# A Nanobody Meets a Ubiquitin-like Domain: Side Chains at the Interface

The target is a ubiquitin-like domain-containing protein from Rhabditina, and the binder is a nanobody.

Target sequence: MDLNVIVYNKTRKLAGHSFKVAAPQAVTVAELKKLIEKTAGVPHALQCICYGSEQLEDSIRLEEIGVRSGYTIYSTPTLVEIPNLPNL

Starting binder sequence: EVQLVESGGGLVQAGGSLGLSCSASGLTFSDYVTGWYRQAPGKQREFVARILLSGRLDYADTVKGRFTISRDNAKNTVYLQMNSLKPEDTAVYYCSSLLSPNLRYWGQGTLVTVSS

This is the structural model for those sequences.
Amino acid sequence: MDLNVIVYNKTRKLAGHSFKVAAPQAVTVAELKKLIEKTAGVPHALQCICYGSEQLEDSIRLEEIGVRSGYTIYSTPTLVEIPNLPNL
Amino acid sequence: EVQLVESGGGLVQAGGSLGLSCSASGLTFSDYVTGWYRQAPGKQREFVARILLSGRLDYADTVKGRFTISRDNAKNTVYLQMNSLKPEDTAVYYCSSLLSPNLRYWGQGTLVTVSS
């Protein structure tokens, strides 16, 4: 599946940076974090993956929560408290 | 029209148990990710438990081993069995169904109060 990824930086600002990630159809949240690290340089251990205004656990497959190709996913810092993410 | 209605909230002593239910009209729970969320006074709403599209169950760490989510597809009803309740579990509990990234339905909420 092809996903649109928006990355917040460590300063808790919306980075304004978005990019596409080509992932396996059965991709887990943990696997997506590693793909984002490869592309955007954010260590996977420092990422929270957010969908539907919620943080997702690493073991969840994105297809299990209803994520489809062309959907938007947020990657946010795990060590900081951040405002609610905007819906797209 | 989609409507989610929670019931079963009330006052319970610490260490006690309480069962919540959520009935839906206008949607079929088994077609969507459905779950329970809670909001304590002065805090943000937080995830409690959900049923994934695969049927797998997902729990917040703070409730694992104490809470059990289930669904009765024939009654179109989702349940939350809460055991070993703590004062920290005091909140308004909401049923929710996520239809798409931009469309989530919420119930009106049911108050659970856990006294020490």

Every structure and every change in binding described here was computed by a model that judges predicted interfaces; none was measured. Residues are numbered sequentially along each chain.

## CDR2 and CDR3: positions 58 and 100

Trial 1 made two swaps in the starting binder: p.Asp58Thr in CDR2 and p.Ser100Tyr in CDR3. What the old residues touched cannot be said, because the starting design had no dependable predicted placement on the target. Predicted affinity for the target rose relative to the starting design, and both swaps were carried forward. In the new model, the binder's Thr58 packed against target residues Glu57 and Ile60. Its Tyr100 lay against the target's Tyr51, Ile65, Val67, Tyr71 and Ile73, and its side chain hydrogen-bonded to the backbone of Thr72. A large aromatic side chain probably suits this greasy, aromatic patch better than a small serine, though the two swaps were not separated.

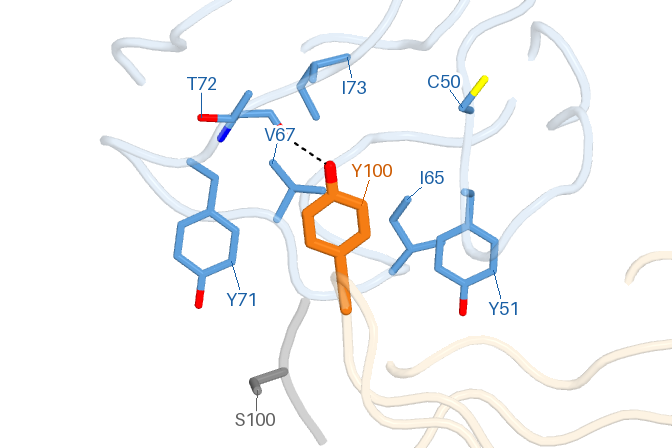
Close-up of p.Ser100Tyr beside target residues Tyr51, Ile65, Val67, Tyr71, Thr72 and Ile73, with the old side chain in gray, the new one in orange and the target's residues in blue. These views use one predicted model apiece and draw its polar contacts as dashes; the text goes by what most predictions agree on, which may be fewer bonds.

Trial 2 made p.Tyr100Arg and p.Arg104Gly, both in CDR3. Tyr100 had the contacts just described, while the binder's Arg104 formed a salt bridge with the target's Glu54. With both swaps in place, the binder ended up with far worse predicted binding, and the working design stayed as it was. The model no longer offered a trustworthy placement, so new contacts cannot be read. A likely reason is that glycine cannot supply the positive charge that had paired with Glu54, but the share of each swap is unknown.

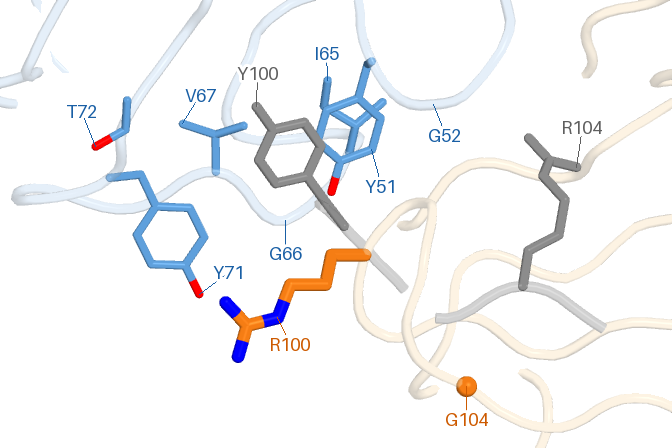
Close-up of p.Tyr100Arg and p.Arg104Gly near target residues Tyr51, Gly52, Ile65, Val67, Tyr71 and Thr72.

Trial 3 paired p.Leu52Gln in CDR2 with p.Tyr100His in CDR3. The binder's Leu52 had packed on the target's Ile60 and Glu64, and Tyr100 still held its aromatic patch. The predicted verdict on the pair was strongly reduced binding, and neither swap was kept. Again the complex had no reliable pose. Glutamine is more polar than leucine, and histidine is smaller and more polar than tyrosine, so both changes may have weakened apolar packing.

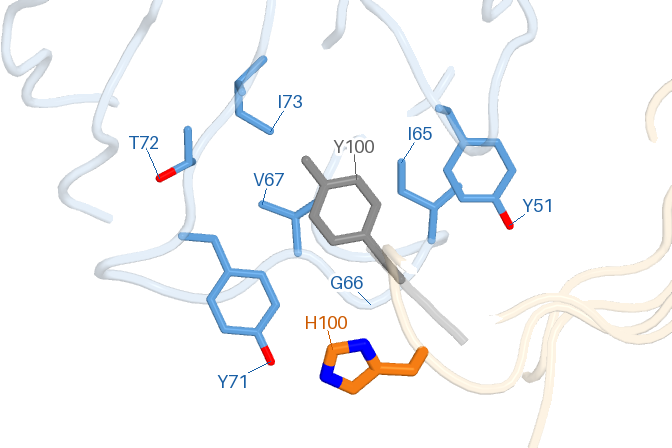
Close-up of p.Tyr100His, with the variant laid onto the earlier design's pose, near target residues Tyr51, Ile65, Val67, Tyr71, Thr72 and Ile73.

Trial 4 made p.Tyr59His in CDR2 and p.Tyr100Lys in CDR3. The binder's Tyr59 had only grazed the target's Glu57, whereas Tyr100 had its full set of contacts. Set against the working design, the variant held the advantage in predicted binding, and both swaps were carried forward. His59 still only grazed Glu57, and Lys100 made no lasting contact. The pose moved: Thr58 gained a hydrogen bond to Glu57, Leu98 packed on Gly52 and Pro101 on Tyr51, while Val33 lost its packing on Tyr51. These contacts do not clearly explain the gain, given how much Tyr100 had been touching.

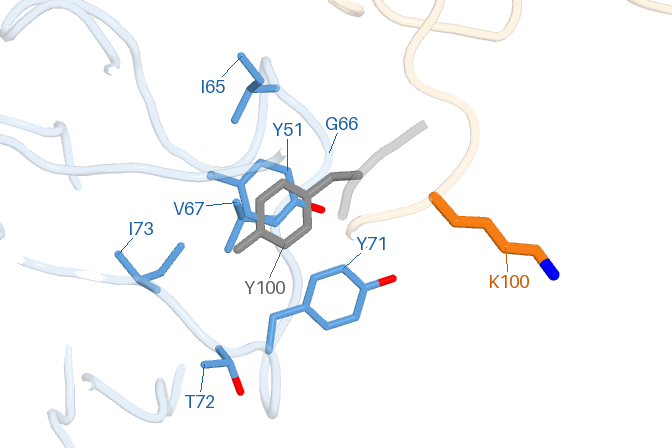
Close-up of p.Tyr100Lys near target residues Tyr51, Ile65, Val67, Tyr71, Thr72 and Ile73.

## The CDR2 face and the CDR3 loop

Trial 5 made two CDR2 swaps, p.Leu52Phe and p.His59Tyr, the second restoring an earlier residue. The binder's Leu52 packed on the target's Ile60 and Glu64; His59 hardly met Glu57. The direction of predicted binding was steeply downward, and the working design was unchanged. No placement was firm enough to describe. Phenylalanine is also hydrophobic but bulkier than leucine, so size may have been the difficulty at position 52, although the swap at 59 came with it.

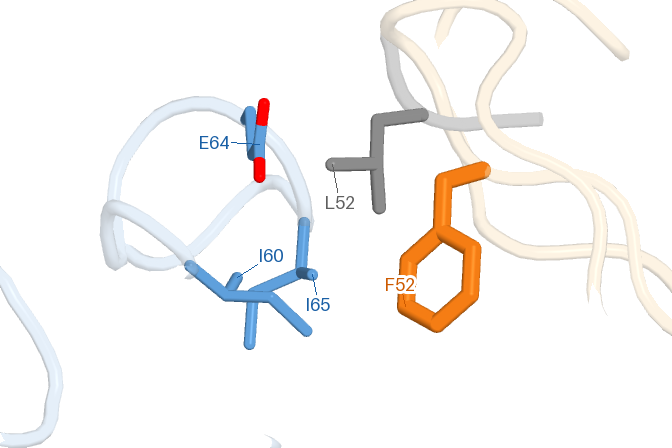
Close-up of p.Leu52Phe near target residues Ile60, Glu64 and Ile65.

Trial 6 combined p.Asp31Ser in CDR1 with p.Lys100Tyr and p.Leu103Glu in CDR3. None of the three old residues had a steady contact with the target. Relative to the working design, predicted affinity rose, and all three swaps were carried forward. The pose shifted, and Tyr100 packed on the target's Tyr51, Val67, Tyr71, Ile73 and Ile82, with its side chain again hydrogen-bonding to the backbone of Thr72. Val33 regained Tyr51, while Thr58 kept packing on Glu57 but lost its hydrogen bond there. Ser31 and Glu103 made no steady contact. The aromatic packing of Tyr100 is a plausible contributor, not an isolated cause.

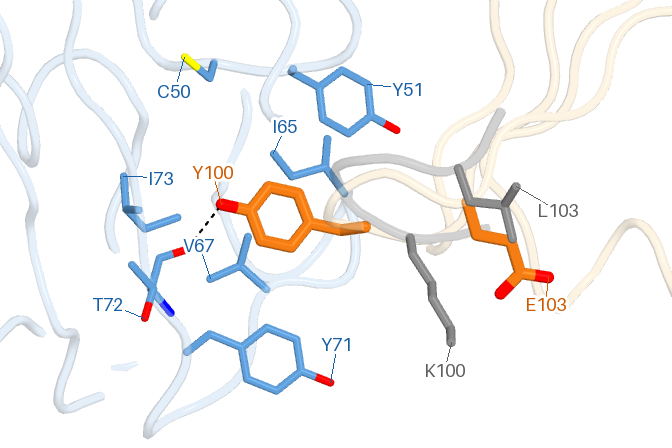
Close-up of p.Lys100Tyr and p.Leu103Glu, with the old binder laid onto the new pose, near target residues Tyr51, Ile65, Val67, Tyr71, Thr72 and Ile73.

Trial 7 made p.Thr58Ile in CDR2 and p.Tyr100Arg in CDR3. The binder's Thr58 packed on the target's Glu57, and Tyr100 on the patch around Tyr71. The variant was predicted to end up binding far worse, so neither swap was kept. Ile58 packed on both Glu57 and Ile60, but Arg100 found no steady partner. In the shifted pose, Pro101 reached Tyr51 and Tyr71, and Val33 lost Tyr51. The loss of Tyr100's broad packing may have outweighed the small gains, though the success of lysine in trial 4 warns against making that a rule.

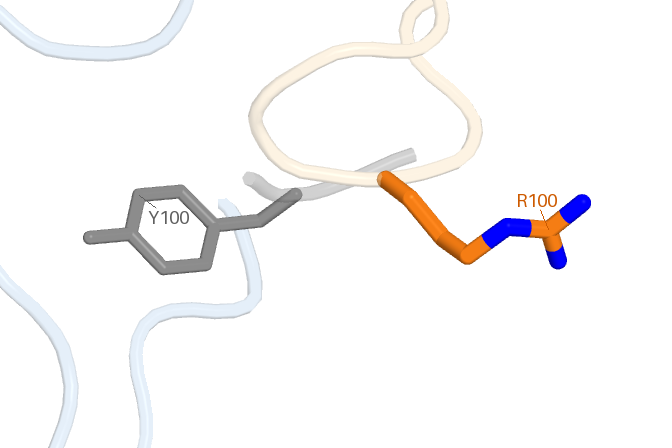
Close-up of p.Tyr100Arg, with the old binder laid onto the new pose; no target residue lies near enough to be drawn.

Trial 8 made p.Leu53Lys in CDR2 and p.Tyr100Ser in CDR3. The binder's Leu53 packed on the target's Glu64 and shared a backbone-to-backbone hydrogen bond with it; Tyr100 kept its aromatic and aliphatic neighbors. The predicted verdict was greatly reduced binding, and the working design stood. With no dependable pose, the new contacts are unknown. Serine is too small to replace tyrosine's packing, which may be part of the reason.

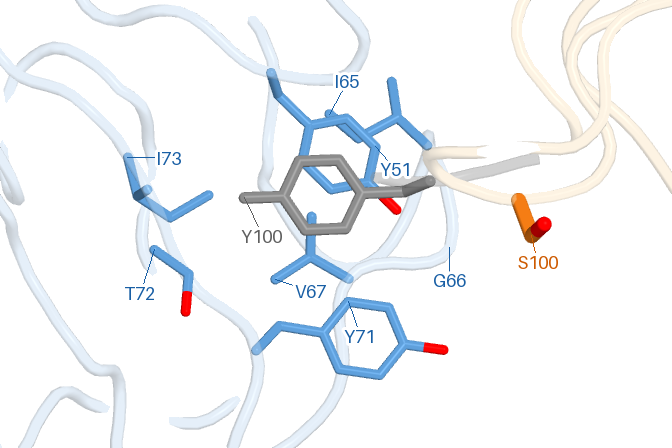
Close-up of p.Tyr100Ser near target residues Tyr51, Ile65, Val67, Tyr71, Thr72 and Ile73.

Trial 9 made three swaps: p.Arg50Leu in CDR2, with p.Leu98Asn and p.Tyr100Ser in CDR3. The binder's Arg50 formed a salt bridge with the target's Glu54, Leu98 packed on Tyr51, and Tyr100 covered its usual patch. In predicted binding, the working design held a large advantage over the variant, and nothing was carried forward. The model could not place the complex with confidence. Leucine has no charge to offer Glu54, which probably hurt, but three swaps at once leave the blame undivided.

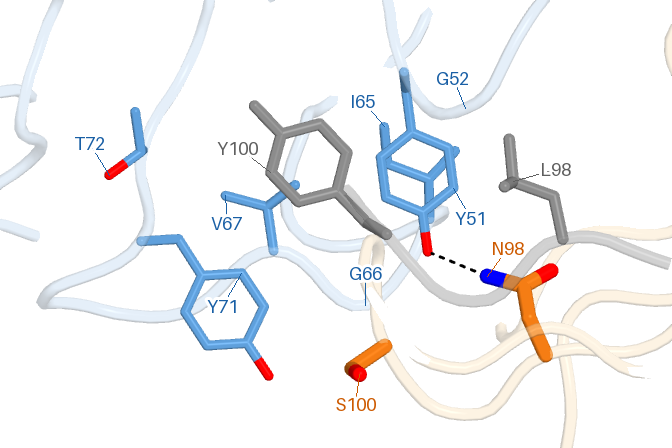
Close-up of p.Tyr100Ser and p.Leu98Asn near target residues Tyr51, Gly52, Ile65, Val67, Tyr71 and Thr72.

## CDR1, CDR2 and the two ends of CDR3

Trial 10 made p.Val33Ser in CDR1 and p.Asn102Leu in CDR3. The binder's Val33 packed on the target's Tyr51 and Ile65, and Asn102 on Pro83. The direction of predicted binding was sharply downward, so both swaps were dropped. No reliable contacts were available for the variant. Serine is smaller and more polar than valine, a probable handicap beside Tyr51 and Ile65; the effect of Leu102 remains unclear.

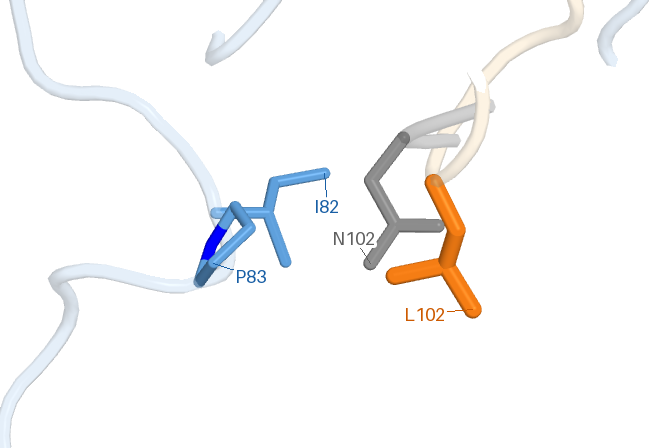
Close-up of p.Asn102Leu, with the variant laid onto the earlier design's pose, near target residues Ile82 and Pro83.

Trial 11 made p.Leu52Phe in CDR2 and p.Leu98Asp in CDR3. The binder's Leu52 packed on the target's Ile60 and Glu64, and Leu98 on Tyr51. Predicted affinity fell far below that of the working design, which was retained. Once more, no pose could be trusted. Aspartate puts a negative charge where a hydrophobic side chain had met an aromatic one, a likely mismatch, but the larger Phe52 was changed alongside it.

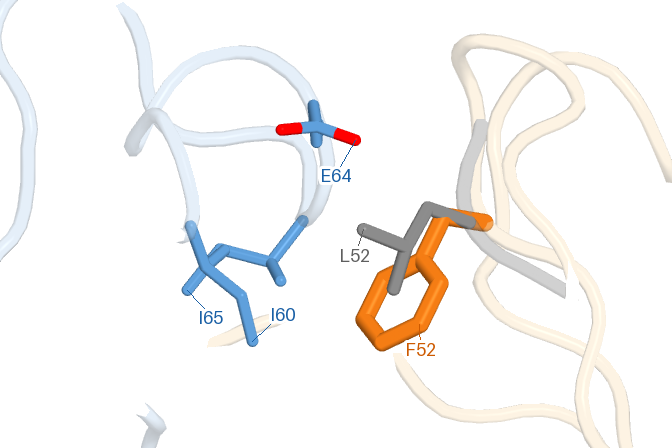
Close-up of p.Leu52Phe near target residues Ile60, Glu64 and Ile65.

Trial 12 made p.Ser54Asn in CDR2 and p.Arg104Tyr in CDR3. The binder's Ser54 packed on and hydrogen-bonded to the target's Glu64, and Arg104 formed its salt bridge with Glu54. The binder ended up, by prediction, binding far worse, and neither swap was kept. Asn54 preserved both kinds of contact with Glu64. Tyr104 packed on Tyr51 and Gly52 instead of pairing with Glu54, and in the shifted pose Tyr37 and Arg50 also lost their bonds to that glutamate. Lost charge pairing at Glu54 is the likeliest explanation.

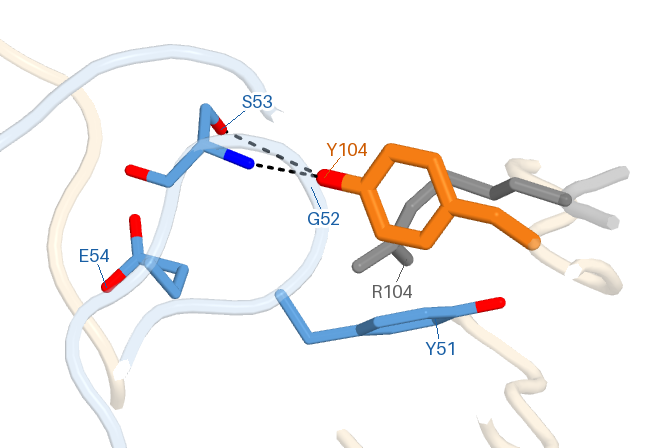
Close-up of p.Arg104Tyr near target residues Tyr51, Gly52, Ser53 and Glu54.

## The CDR3 tip

Trial 13 made p.Tyr100Gly and p.Asn102Asp. The binder's Tyr100 packed broadly on the target, and Asn102 touched Pro83. The predicted verdict was essentially unchanged binding, so the working design stayed in place. Gly100 only brushed Tyr51, while Asp102 packed on Asn87. Leu98 gained Gly52, and Pro101 gained Tyr51 and Tyr71; Val33 and Thr58 lost packing, and the binder's Arg56 no longer sat near the like-charged Arg61 of the target. New contacts and relief from that repulsion may have offset the missing aromatic ring, but the tie is not fully explained.

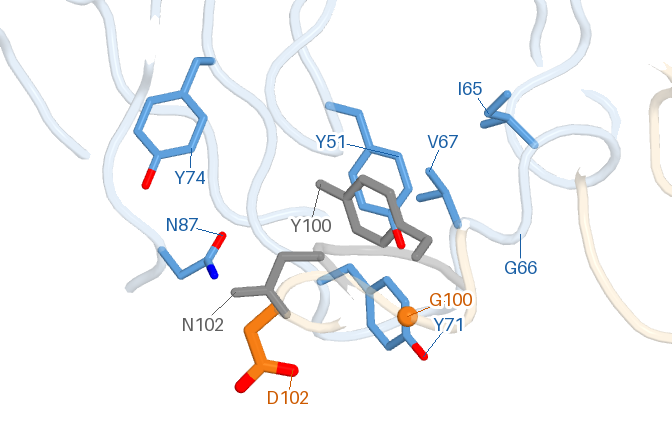
Close-up of p.Tyr100Gly and p.Asn102Asp near target residues Tyr51, Ile65, Val67, Tyr71, Tyr74 and Asn87.

Trial 14 made p.Tyr100Asn and p.Pro101Leu. The binder's Tyr100 held its patch, and Pro101 merely skimmed the target's Ile82. The predicted advantage lay heavily with the working design, which was kept. Asn100 had only a slight contact with Tyr51, although Leu101 packed there. The pose shifted: Leu53 gained Ile65 and Arg104 hydrogen-bonded to the backbone of Gly52, while Val33 and Thr58 lost packing. Asparagine's smaller, polar side chain probably replaced tyrosine poorly.

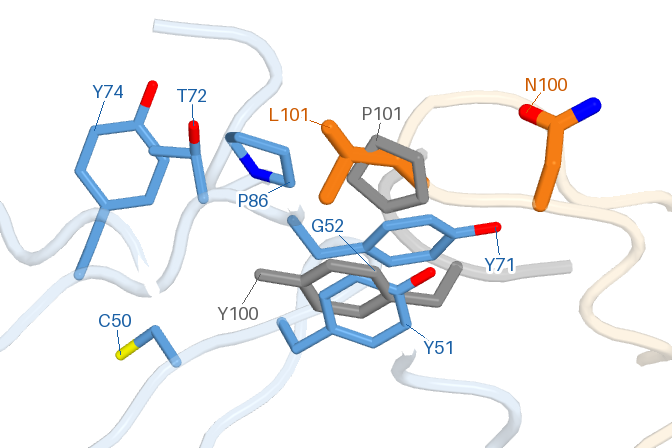
Close-up of p.Tyr100Asn and p.Pro101Leu near target residues Tyr51, Gly52, Tyr71, Thr72, Tyr74 and Pro86.

Trial 15 made p.Leu98Tyr and p.Tyr100Gly. The binder's Leu98 packed on the target's Tyr51, beside the broad contacts of Tyr100. Predicted binding moved downward, plainly but less steeply than in many earlier trials, and the swaps were not kept. Tyr98 hydrogen-bonded to Glu54, and Gly100 barely met Tyr51. Thr58 gained Ile60 as the pose shifted, but Val33 lost Tyr51. One new polar contact may not have repaid the lost packing.

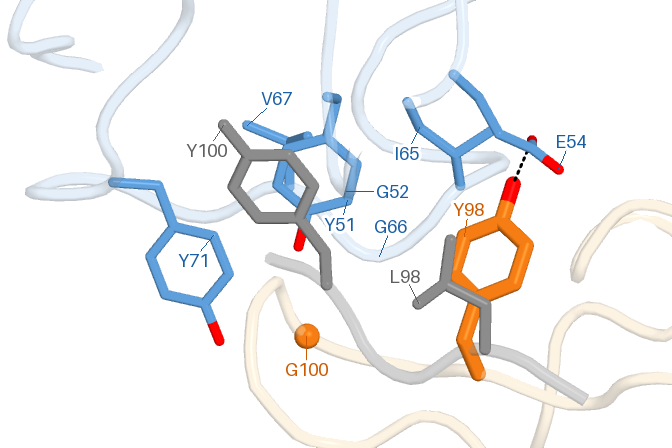
Close-up of p.Tyr100Gly and p.Leu98Tyr near target residues Tyr51, Gly52, Glu54, Ile65, Val67 and Tyr71.

## Glu54, Glu64 and the hydrophobic patch

Trial 16 made p.Ser54His in CDR2, with p.Tyr100Phe and p.Arg104Ser in CDR3. The binder's Ser54 bonded to and packed on the target's Glu64, Tyr100 packed on the patch and bonded to Thr72's backbone, and Arg104 paired with Glu54. Predicted affinity dropped far below that of the working design, and no swap was carried forward. His54 kept only packing on Glu64. Phe100 retained broad packing and gained backbone bonds to Tyr51 and Ile65, but lost the side-chain bond to Thr72. Ser104 had no steady contact, and Arg50 and Tyr37 also lost Glu54. The missing positive charge near Glu54 is a likely cause.

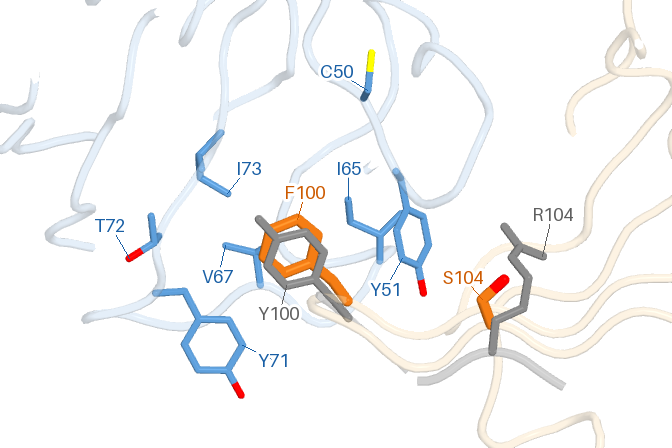
Close-up of p.Tyr100Phe and p.Arg104Ser near target residues Tyr51, Ile65, Val67, Tyr71, Thr72 and Ile73.

Trial 17 made p.Pro101Arg and p.Arg104His in CDR3. The binder's Pro101 scarcely touched the target's Ile82, and Arg104 held Glu54 through a salt bridge. The variant ended up with far worse predicted binding, and the working design remained. Arg101 packed on Tyr71 and hydrogen-bonded to the backbone of Gly70, while Tyr100 lost its own packing on Tyr71. His104 kept a hydrogen bond to Glu54 but no salt bridge. Histidine is usually a weaker positive partner than arginine, which may account for part of the loss.

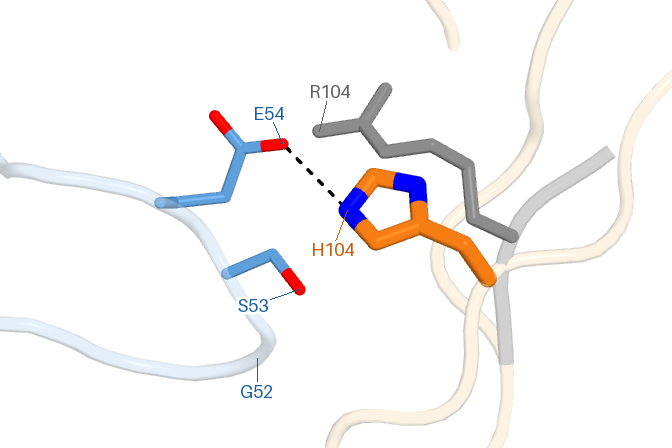
Close-up of p.Arg104His near target residues Gly52, Ser53 and Glu54.

Trial 18 made p.Arg56Ser in CDR2 and p.Leu98Trp in CDR3. The binder's Arg56 packed on and formed a salt bridge with the target's Glu64, but also sat near the like-charged Arg61; Leu98 packed on Tyr51. The predicted verdict was improved binding, and both swaps were carried forward. Ser56 hydrogen-bonded to Glu64, and Trp98 packed on the target's Tyr51, Leu56 and Ile65. Leu53 gained Ile65, Thr58 a hydrogen bond to Glu57, and Leu99 a backbone bond to Tyr51, while Val33 lost Tyr51. Tryptophan's large aromatic surface probably helped, as may have the removal of like charges, but the trial cannot divide the credit.

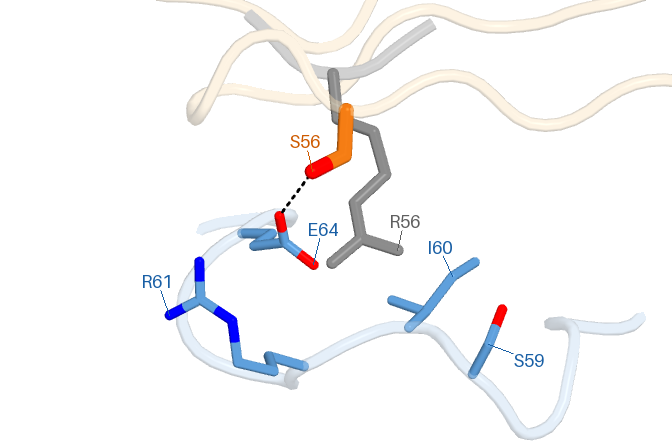
Close-up of p.Arg56Ser near target residues Ser59, Ile60, Arg61 and Glu64.

## The assembled interface

The design from trial 18 was the overall best, predicted to bind far better than the starting binder, with moderate confidence in its modelled interface.

Best design sequence: EVQLVESGGGLVQAGGSLGLSCSASGLTFSSYVTGWYRQAPGKQREFVARILLSGSLTHADTVKGRFTISRDNAKNTVYLQMNSLKPEDTAVYYCSSWLYPNERYWGQGTLVTVSS

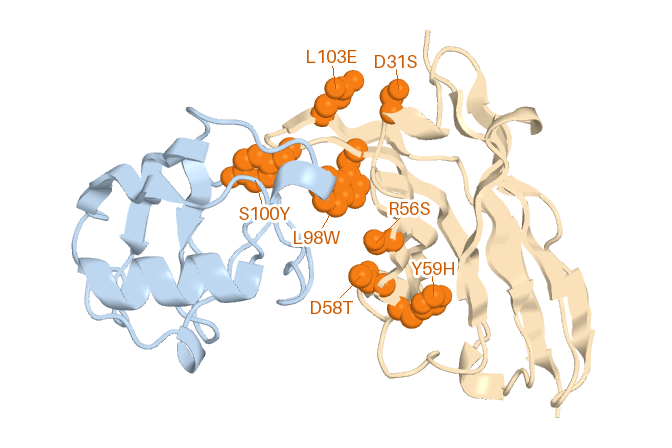
The whole final complex, with the target in pale blue, the binder in pale orange and the side chains that differ from the start shown as orange spheres.

## What this target asks of a binder

The predictions favor a broad hydrophobic contact bordered by well-placed charge and hydrogen bonds. At binder position 100, tyrosine fits the patch formed by the target's Tyr51, Ile65, Val67, Tyr71 and Ile73. It is not an absolute demand: lysine appeared in one improved variant and glycine in one tie. Serine, arginine, histidine and asparagine came only with large losses once tyrosine was in place, always alongside other swaps.

At position 98, the predictions favor a large hydrophobic side chain, with tryptophan in the best design. Asparagine and aspartate accompanied large losses, and tyrosine a plainer one. Leucine is the safer choice at 52, since glutamine and phenylalanine both accompanied large losses. Val33 and Leu53 add apolar contacts, and their polar or charged replacements fared badly in company.

Arginine is favored at 104, and probably at 50, to pair with the target's Glu54. Glycine, tyrosine, serine and histidine at 104 all came with steep losses, though never alone. Near Glu64, small hydroxyl-bearing residues serve well at 54 and 56, and threonine at 58 suits Glu57. What to avoid is lost positive charge at Glu54, polar substitutes in the hydrophobic contacts, and added bulk at position 52. Because every trial combined swaps, these are predicted preferences, best tested one residue at a time.